# Substitutions at the interface of an antibody Fv with the CBM20 domain of glucoamylase P

The target was the CBM20 domain of glucoamylase P from Amorphotheca resinae, a member of a family of starch-binding modules. The site lay mostly on loops, with a few strand residues, and presented aromatic rings, acidic side chains and exposed backbone.

Target sequence: VTSSCQVSITFNINATTYYGENLYVIGNSSDLGAWNIADAYPLSASAYTQDRPLWSAAIPLNAGEVISYQYVRQEDCDQPYIYETVNRTLTVPACGGAAVTTDDAWMG

Starting Fv: VH: EVQLVQSGAEVKKPGASVKVSCKASGYTFTDYPIHWVRQAPGQGLEWIGYIDPGDGRTTYRRKFQGRVTMTADTSTSTVYMELSSLRSEDTAVYYCARALYIIGPGGFAYWGQGTLVTVSS VL: DVQVTQSPSSLSASVGDRVTITCRSSQSFLPKRAPDYLSWYLHKPGKAPQLLIYEASKRASGVPDRFSGSGSGTDFTLTISSLQPEDFATYYCQQQLGSRSTFGQGTKVEIK

This is the structural model for those sequences.
């Protein structure tokens, strides 16, 4: 049965950054920008600590969708975007499925 | 309790320099950026720049580039803002402020009491 | 540098009024979905500024719930739902972009 629901996927990545950097997740889904950096989804550093350099966002994605994604950083608002060297995948659970949280680390 | 305590008021002549201190307590000094903001009489708040005391990195607003230097002394948990080639329009109350977040821009949650710098001939 | 403009520059209102202040950024260097690193401050003469709202809509610790923030992209609003005598002050928005910050010019709120 095709579902029209979205399931929240929490993208967690540990990435040591300097003050003023921004991190994003970009991917094939339109909700991840369809690989267009202007539409990438921002991560929050609100829980970042020196012991756990966590960047995080909870993003509603379409149930059952296979997501291909990368993390992207920008060292300041006027600097080039730097893409991860790895491409990651996940499958969004079916409707009513358990929430998914990634446990990623920045791959240079 | 997070506290930022600034040095006292200064009176300077045009062309001189001023160095304002901001002593931090109640948190891990090297974890959080310190920003400097000023308010000239009858004017709004104006961001000057910041320093990250952990690594000494700074960014200054372009209008102050070349005239401002920010430094940190980890042994005393104190940051300094030095403004050179002073002009009468530099007369203002200067505030230090600590960011809410270690890395992310969550606003300035803690402020020093302000330091009046008066530049007059 | 980003330009940040507040409206109005001043206003007069009575205790109990709903007050709305707007803040507009002249540009955004971030992706369209980027979180709005916009903060609101209250500033009274002789005192340091006080953070009211951060990330456009999150209320800072100890700030009464009559203060709320909304908006996204380039257009943001601070609302005071029922103005109190202690709310006489100048209000500033602040846009943070990366490591840099810009304050709006301020909005003076006078109690009638």
């Amino acid at each position: 049965v095709t579902s029209s629901c979205q399931v929240s996927i929490t993208f967690n990545i540990n990435a040591t950054t300097y003050y003023g950097e921004n991190l994003y997740v970009i991917g094939n889904s339109s909700d991840l920008g369809a690989w267009n950096i202007a539409d990438a989804y921002p991560l929050s550093a609100s829980a970042y600590t020196q012991d756990r350099p966590l960047w995080s966002a909870a993003i509603p994605l379409n149930a059952g969708e296979v997501i291909s994604y990368q993390y992207v950083r920008q060292e300041d608002c006027d600097q080039p975007y730097i893409y991860e060297t790895v491409n990651r995948t996940l499958t969004v659970p079916a409707c009513g499925g358990a929430a998914v949280t990634t446990d990623d680390a920045w791959m240079g | 309790e997070v506290q930022l305590v600034q040095s006292g008021a200064e009176v300077k002549k045009p062309g001189a320099s001023v160095k304002v201190s901001c002593k931090a307590s109640g948190y891990t000094f090297t974890d959080y950026p310190i920003h400097w903001v000023r308010q000239a009489p009858g004017q709004g708040l104006e961001w000057i720049g910041y320093i990250d005391p952990g690594d000494g990195r700074t960014t200054y607003r372009r209008k102050f580039q070349g005239r401002v230097t920010m430094t940190a002394d980890t042994s005393t948990s104190t940051v300094y803002m030095e403004l050179s080639s002073l002009r009468s329009e530099d007369t203002a109350v200067y505030y230090c402020a600590r960011a809410l977040y270690i890395i992310g821009p969550g606003g300035f949650a803690y402020w020093g009491q302000g330091t009046l710098v008066t530049v007059s001939s | 540098d980003v330009q940040v403009t507040q409206s109005p520059s001043s206003l007069s209102a009575s205790v109990g009024d709903r007050v709305t202040i707007t803040c507009r950024s002249s540009q955004s260097f971030l992706p369209k979905r980027a979180p709005d690193y916009l903060s609101w401050y209250l500033h009274k003469p002789g005192k340091a500024p006080q953070l009211l709202i951060y990330e456009a809509s999150k209320r800072a610790s100890g700030v009464p719930d009559r203060f709320s923030g909304s908006g996204s992209g380039t257009d943001f609003t601070l609302t005071i739902s029922s103005l109190q005598p202690e709310d006489f002050a100048t209000y500033y928005c602040q846009q943070q972009l990366g490591s840099r910050s810009t304050f709006g010019q301020g909005t003076k709120v006078e109690i009638k």

All structures were computed, and each change in binding reflects a prediction of how well that variant meets the target, with nothing measured experimentally. Binder residues carry the prefix H: (heavy chain) or L: (light chain), and target residues have none. Numbering is sequential along each chain. Each candidate was made from and compared with the best design so far, called the reference.

In the starting model, H:P33, H:H35 and H:Y50 surrounded Y19, while CDR-H3 lay against Y18, A45, S46, Y48 and W55. CDR-L1 covered the region around A38 to P42, and CDR-L3 reached Y19, D76 and C77.

## CDR-L3 and the base of CDR-L1

Engineered into the starting design, L:S99Q preserved predicted binding. Serine had rested against Y19 and hydrogen-bonded to D76 through both backbone and side chain. Glutamine kept those bonds and shifted its packing to D76, apparently an even trade. A salt bridge between L:K32 and D39 also disappeared. The substitution was not carried forward.

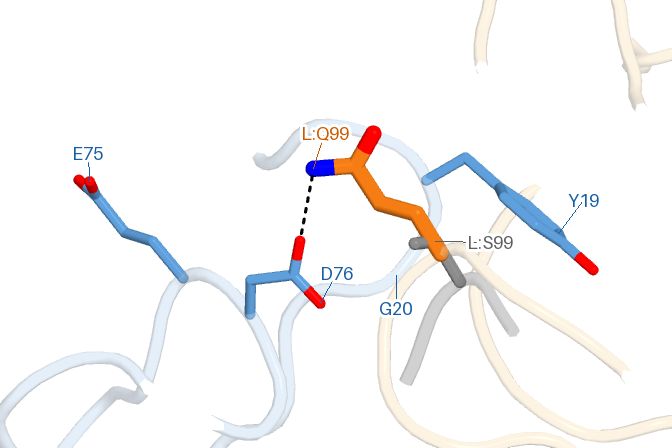
L:S99Q, with the old side chain in gray, the new one in orange, and target residues Y19, G20, E75 and D76 in blue. The close-ups each come from a single predicted structure, whose polar contacts are dashed; the discussion ignores those that don't recur across predictions.

As for L:G98T, the binder was predicted to bind worse, and the reference stood. Glycine had only grazed G20, D76 and C77, whereas threonine packed against G20 and D76 and hydrogen-bonded to the latter. Among other shifts, L:Q96 lost its hydrogen bond to Y19 and L:S99 its backbone bond to D76. A side chain branched so close to the backbone may have fitted this loop poorly despite its added contacts.

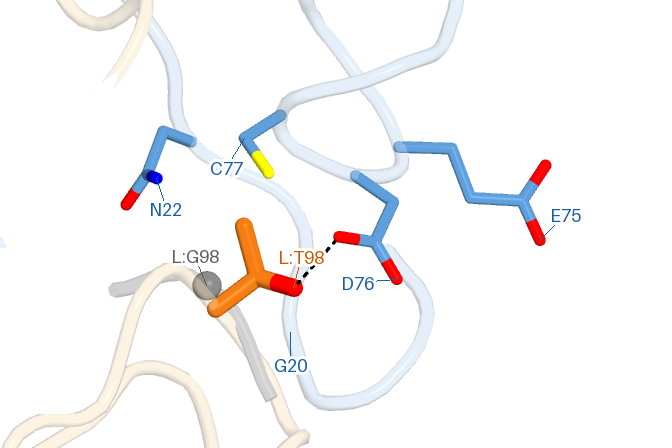
L:G98T beside target residues G20, D76 and C77.

For L:L97Y, computed binding was steady. Leucine and tyrosine both lay against C77, and the larger ring found no further partner, suggesting that either could supply this small nonpolar contact. Leucine was retained.

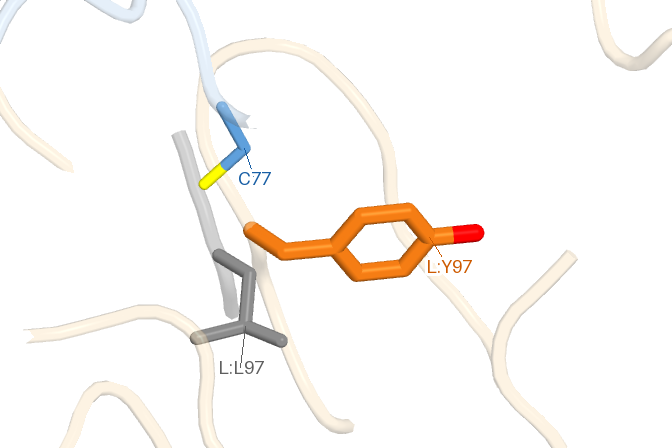
L:L97Y with target residue C77.

Here L:Y37N, in CDR-L1, kept modelled binding about level and was not adopted. Tyrosine had only brushed N22 and L43, and asparagine made no lasting contact, so the position probably contributed little directly.

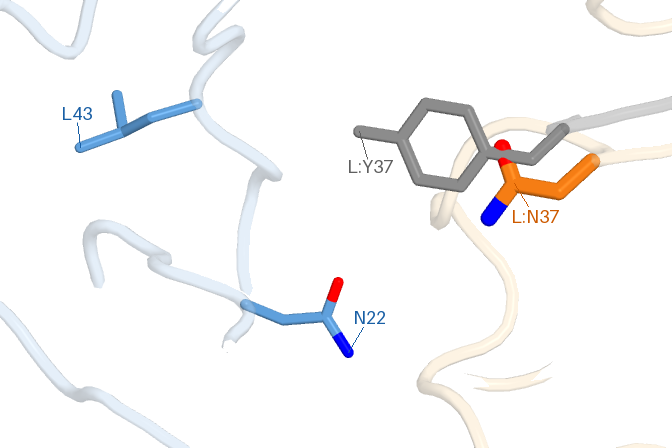
L:Y37N with target residues N22 and L43.

## CDR-H3 and CDR-L1 along P42 to Y48

Introduced into the reference, H:G104Q greatly tightened predicted binding, and this candidate became the new reference. The CDR-H3 glycine had scarcely reached Y19 and A45. Glutamine hydrogen-bonded to N22 and the backbone of L43 and A45, and packed against A45 and W55. Next door, H:I103 gained a backbone-to-backbone bond with G20. An amide can both donate and accept hydrogen bonds, which likely suited the exposed target backbone, while the side chain filled space that glycine had left open.

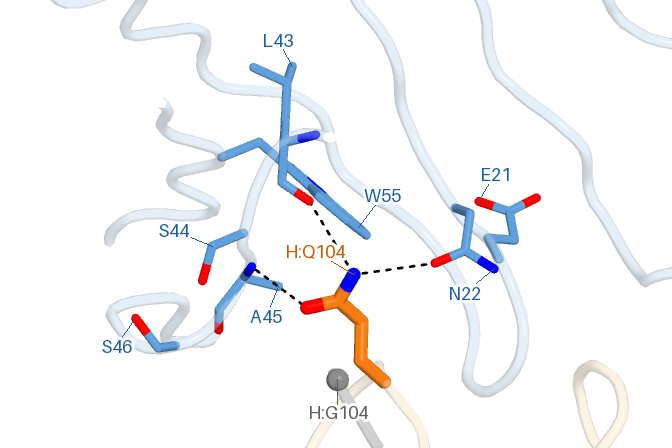
H:G104Q among target residues N22, L43, A45 and W55.

As for H:I103K, the binder ended up slightly worse in the prediction, so isoleucine stayed. Lysine kept the G20 backbone bond and the packing with Y18 and Y48, and it added packing and a hydrogen bond at T17. It lost W55, however, and H:Q104 lost its bond to N22. The new polar contact apparently did not quite replace a hydrophobic fit among the aromatic rings.

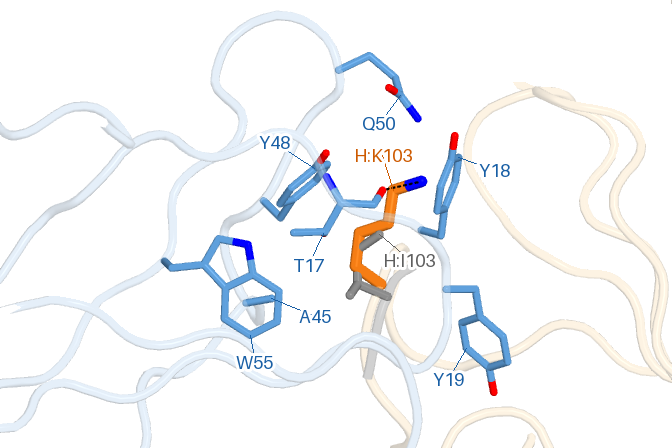
H:I103K with target residues T17, Y18, Y48 and W55.

For L:A34M, in CDR-L1, expected binding was about the same, and alanine was kept. Methionine turned glancing contacts with Y24 and P42 into firm packing, but L:P35 came away from P42, possibly offsetting the gain. The bond from H:Q104 to N22 was again absent, this time at no net cost.

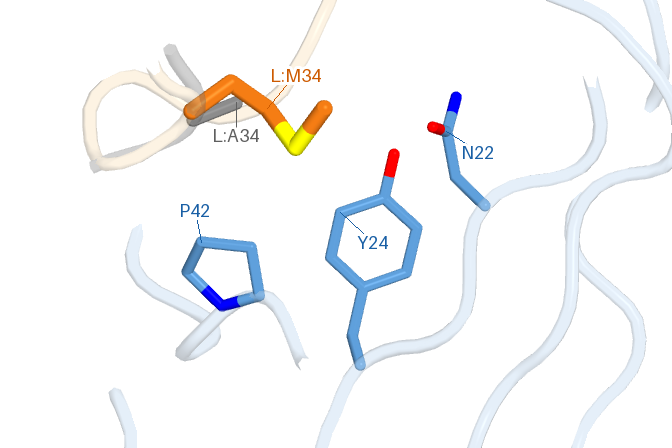
L:A34M near target residues N22, Y24 and P42.

Here H:Q104E lowered predicted binding, and glutamine remained. Glutamate still engaged A45, but it hydrogen-bonded to S44 and the S46 backbone while giving up N22, L43 and W55. The salt bridge from L:K32 to D39 was also lost. Glutamate resembles glutamine in shape but is charged and normally cannot donate a side-chain hydrogen bond, so the site seemed to favor the neutral amide over bulk alone.

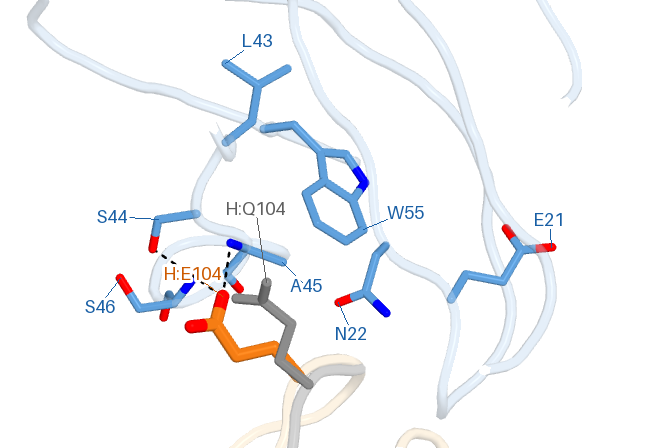
H:Q104E with target residues N22, L43, S44, A45, S46 and W55.

## CDR-L1 between Y81 and the S30 to P42 loop

Built into the reference, L:L30S loosened modelled binding and was set aside. Leucine had made only light contact with Y24, Q74 and Y81, and serine still skimmed Y24 and Y81, so direct contacts explained little. The L:K32 salt bridge to D39 disappeared, although its loss had been tolerated with L:S99Q.

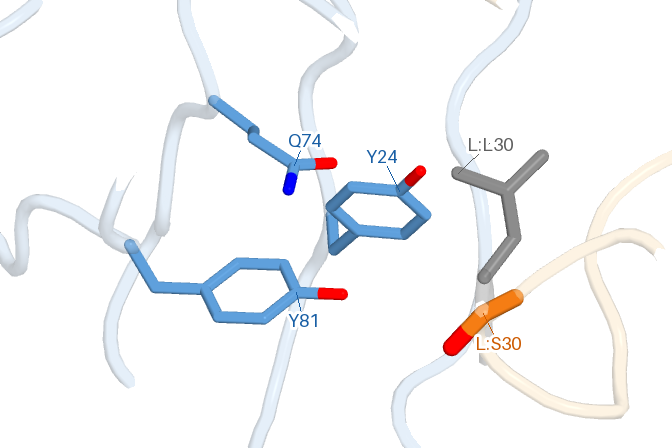
L:L30S with target residues Y24, Q74 and Y81.

As for L:R33N, the binder was predicted to bind far worse. Arginine had hydrogen-bonded to the backbone of S30 and D39 while lying against Y41 and P42, and asparagine kept only the P42 contact. The shorter side chain probably could not span this loop as arginine did with its long stem and donor-rich guanidinium group. The reference was unchanged.

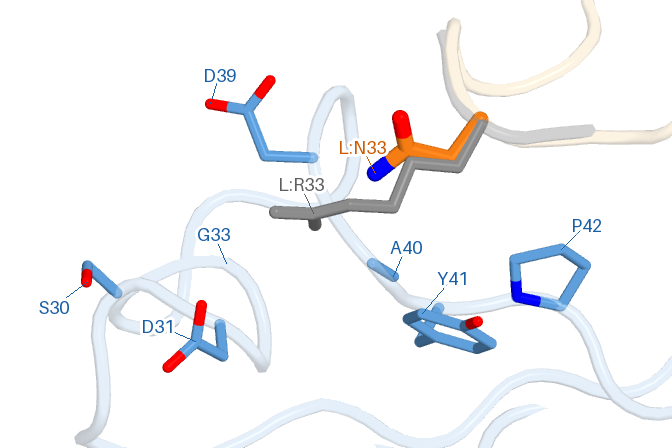
L:R33N beside target residues S30, D39, Y41 and P42.

For L:R33H, computed binding was also far lower. Histidine preserved the bond to the D39 backbone and packed against D39, Y41 and P42, yet it lacked the bond to S30. Both replacements had therefore lost S30 and a dependable positive charge near the acidic D31 and D39. Reach, charge or both likely favored arginine, which was retained.

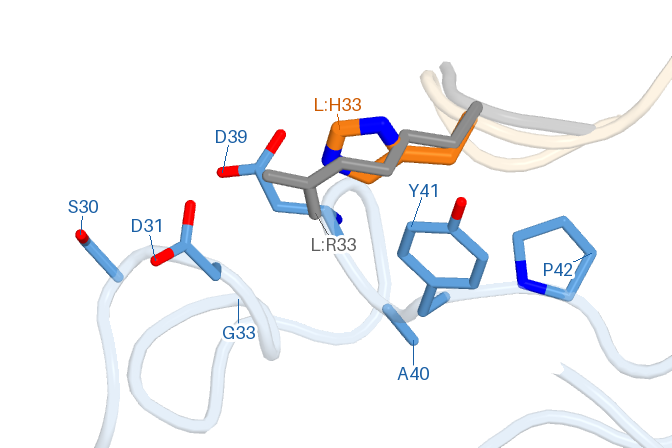
L:R33H beside target residues S30, D31, D39, Y41 and P42.

## CDR-H3 at Y48 and T49

Here H:I102M raised predicted binding slightly and joined H:G104Q in the reference. Isoleucine had packed against Y48 alone, whereas methionine also reached T49, and the adjacent H:I103 gained contact with T17. A longer, more flexible nonpolar side chain may have followed this surface a little more closely.

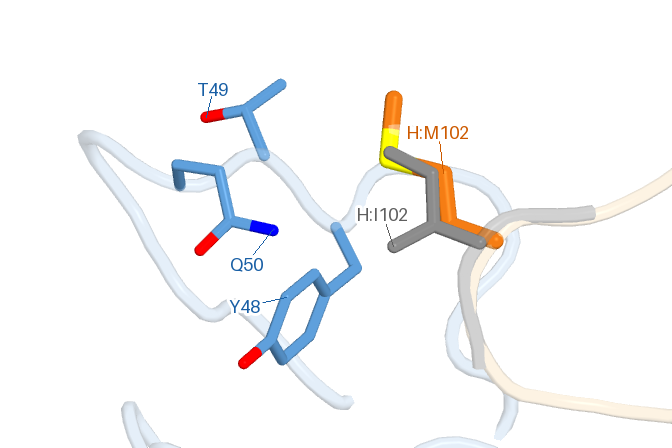
H:I102M with target residues Y48, T49 and Q50.

## The light chain around Q74 and D39

Engineered into this updated reference, L:L30S again loosened predicted binding and was dropped. Serine lost leucine's faint contacts with N22 and Q74, and L:R33 gained a bond to the D31 backbone. No salt bridge was lost this time, which argued against that explanation for the earlier result. Leucine may instead have supported the shape of CDR-L1, though the contacts did not establish this.

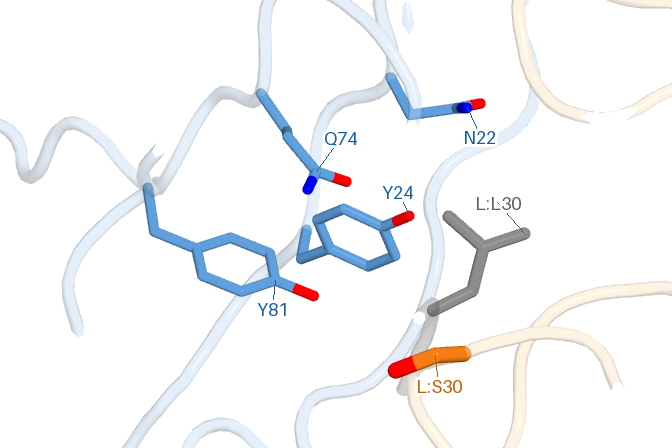
L:L30S with target residues N22, Y24, Q74 and Y81.

As for L:G98M, the binder ended up binding slightly better in the model, and the candidate became the reference. Methionine packed against G20, Q74 and D76, where glycine had offered almost no contact. As with threonine, L:Q96 lost its bond to Y19 and L:S99 its backbone bond to D76, so those losses alone could not explain the opposite outcomes. The unbranched side chain may have been easier to accommodate, and it was long enough to reach Q74.

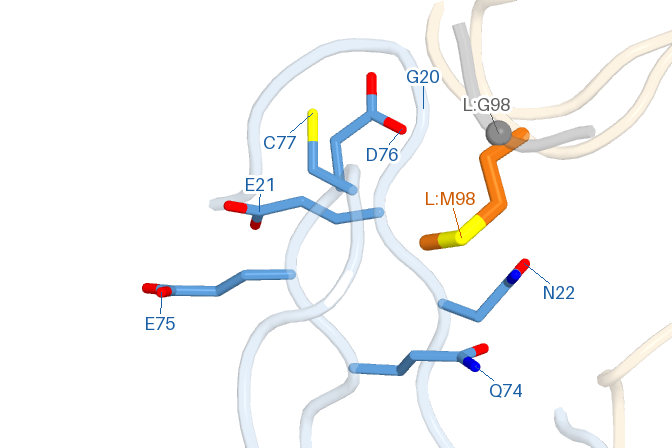
L:G98M among target residues G20, Q74, D76 and C77.

For L:K32Y, in CDR-L1, predicted binding was far lower, and lysine was kept. Tyrosine maintained the backbone-to-backbone bond with A38 but replaced the D39 salt bridge with simple packing. Farther away, H:I103 lost T17 and Y18, and L:S99 lost its hydrogen bond to D76. Because the salt bridge had once vanished without penalty, the drop probably also reflected removal of the positive charge or a wider shift caused by the bulky ring.

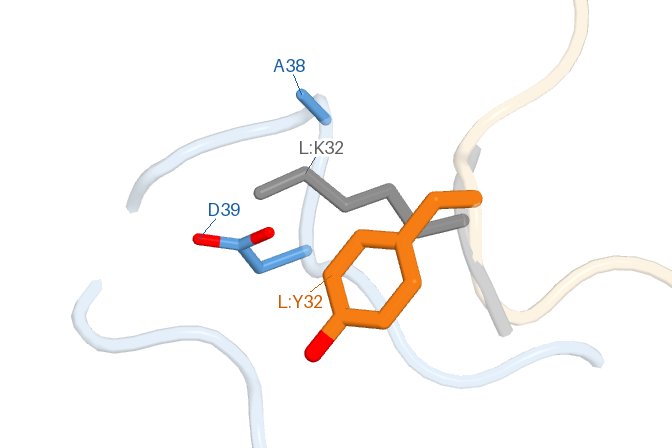
L:K32Y with target residues A38 and D39.

## The whole interface

The best design combined H:I102M/H:G104Q/L:G98M. It was predicted to bind far better than the starting Fv, and its interface was modelled with confidence. H:G104Q supplied the large step, and each methionine added a slight one.

Final Fv: VH: EVQLVQSGAEVKKPGASVKVSCKASGYTFTDYPIHWVRQAPGQGLEWIGYIDPGDGRTTYRRKFQGRVTMTADTSTSTVYMELSSLRSEDTAVYYCARALYMIQPGGFAYWGQGTLVTVSS VL: DVQVTQSPSSLSASVGDRVTITCRSSQSFLPKRAPDYLSWYLHKPGKAPQLLIYEASKRASGVPDRFSGSGSGTDFTLTISSLQPEDFATYYCQQQLMSRSTFGQGTKVEIK

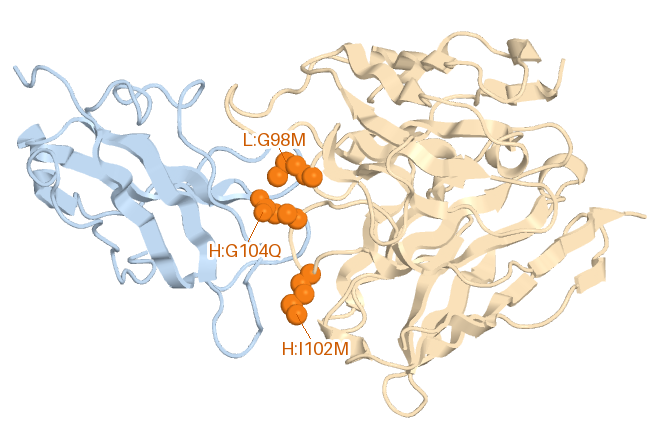
The final complex, with the target in pale blue, the binder in pale orange, and side chains that differ from the start as orange spheres.

In CDR-H3, the predictions favored a neutral amide, H:Q104, facing the L43 and A45 backbone, and a hydrophobic residue, H:I103, among Y18, Y48 and W55. In CDR-L1 they favored long, positively charged side chains, with L:K32 beside D39 and L:R33 bridging the backbone of S30 and D39. L:L30 was preferred to serine despite its scant contact. H:P33, H:H35 and H:Y50 enclosed Y19 in both the starting and final models, but were never varied.

Flexible nonpolar side chains were modestly favored at H:M102 and L:M98, although the contact between H:M102 and T49 did not persist in the final model. L:S99Q, L:L97Y, L:Y37N and L:A34M made little difference. The predictions argued most strongly against the tested replacements of L:K32 and L:R33, plainly against glutamate for H:Q104, threonine for L:G98 and serine for L:L30, and mildly against lysine for H:I103.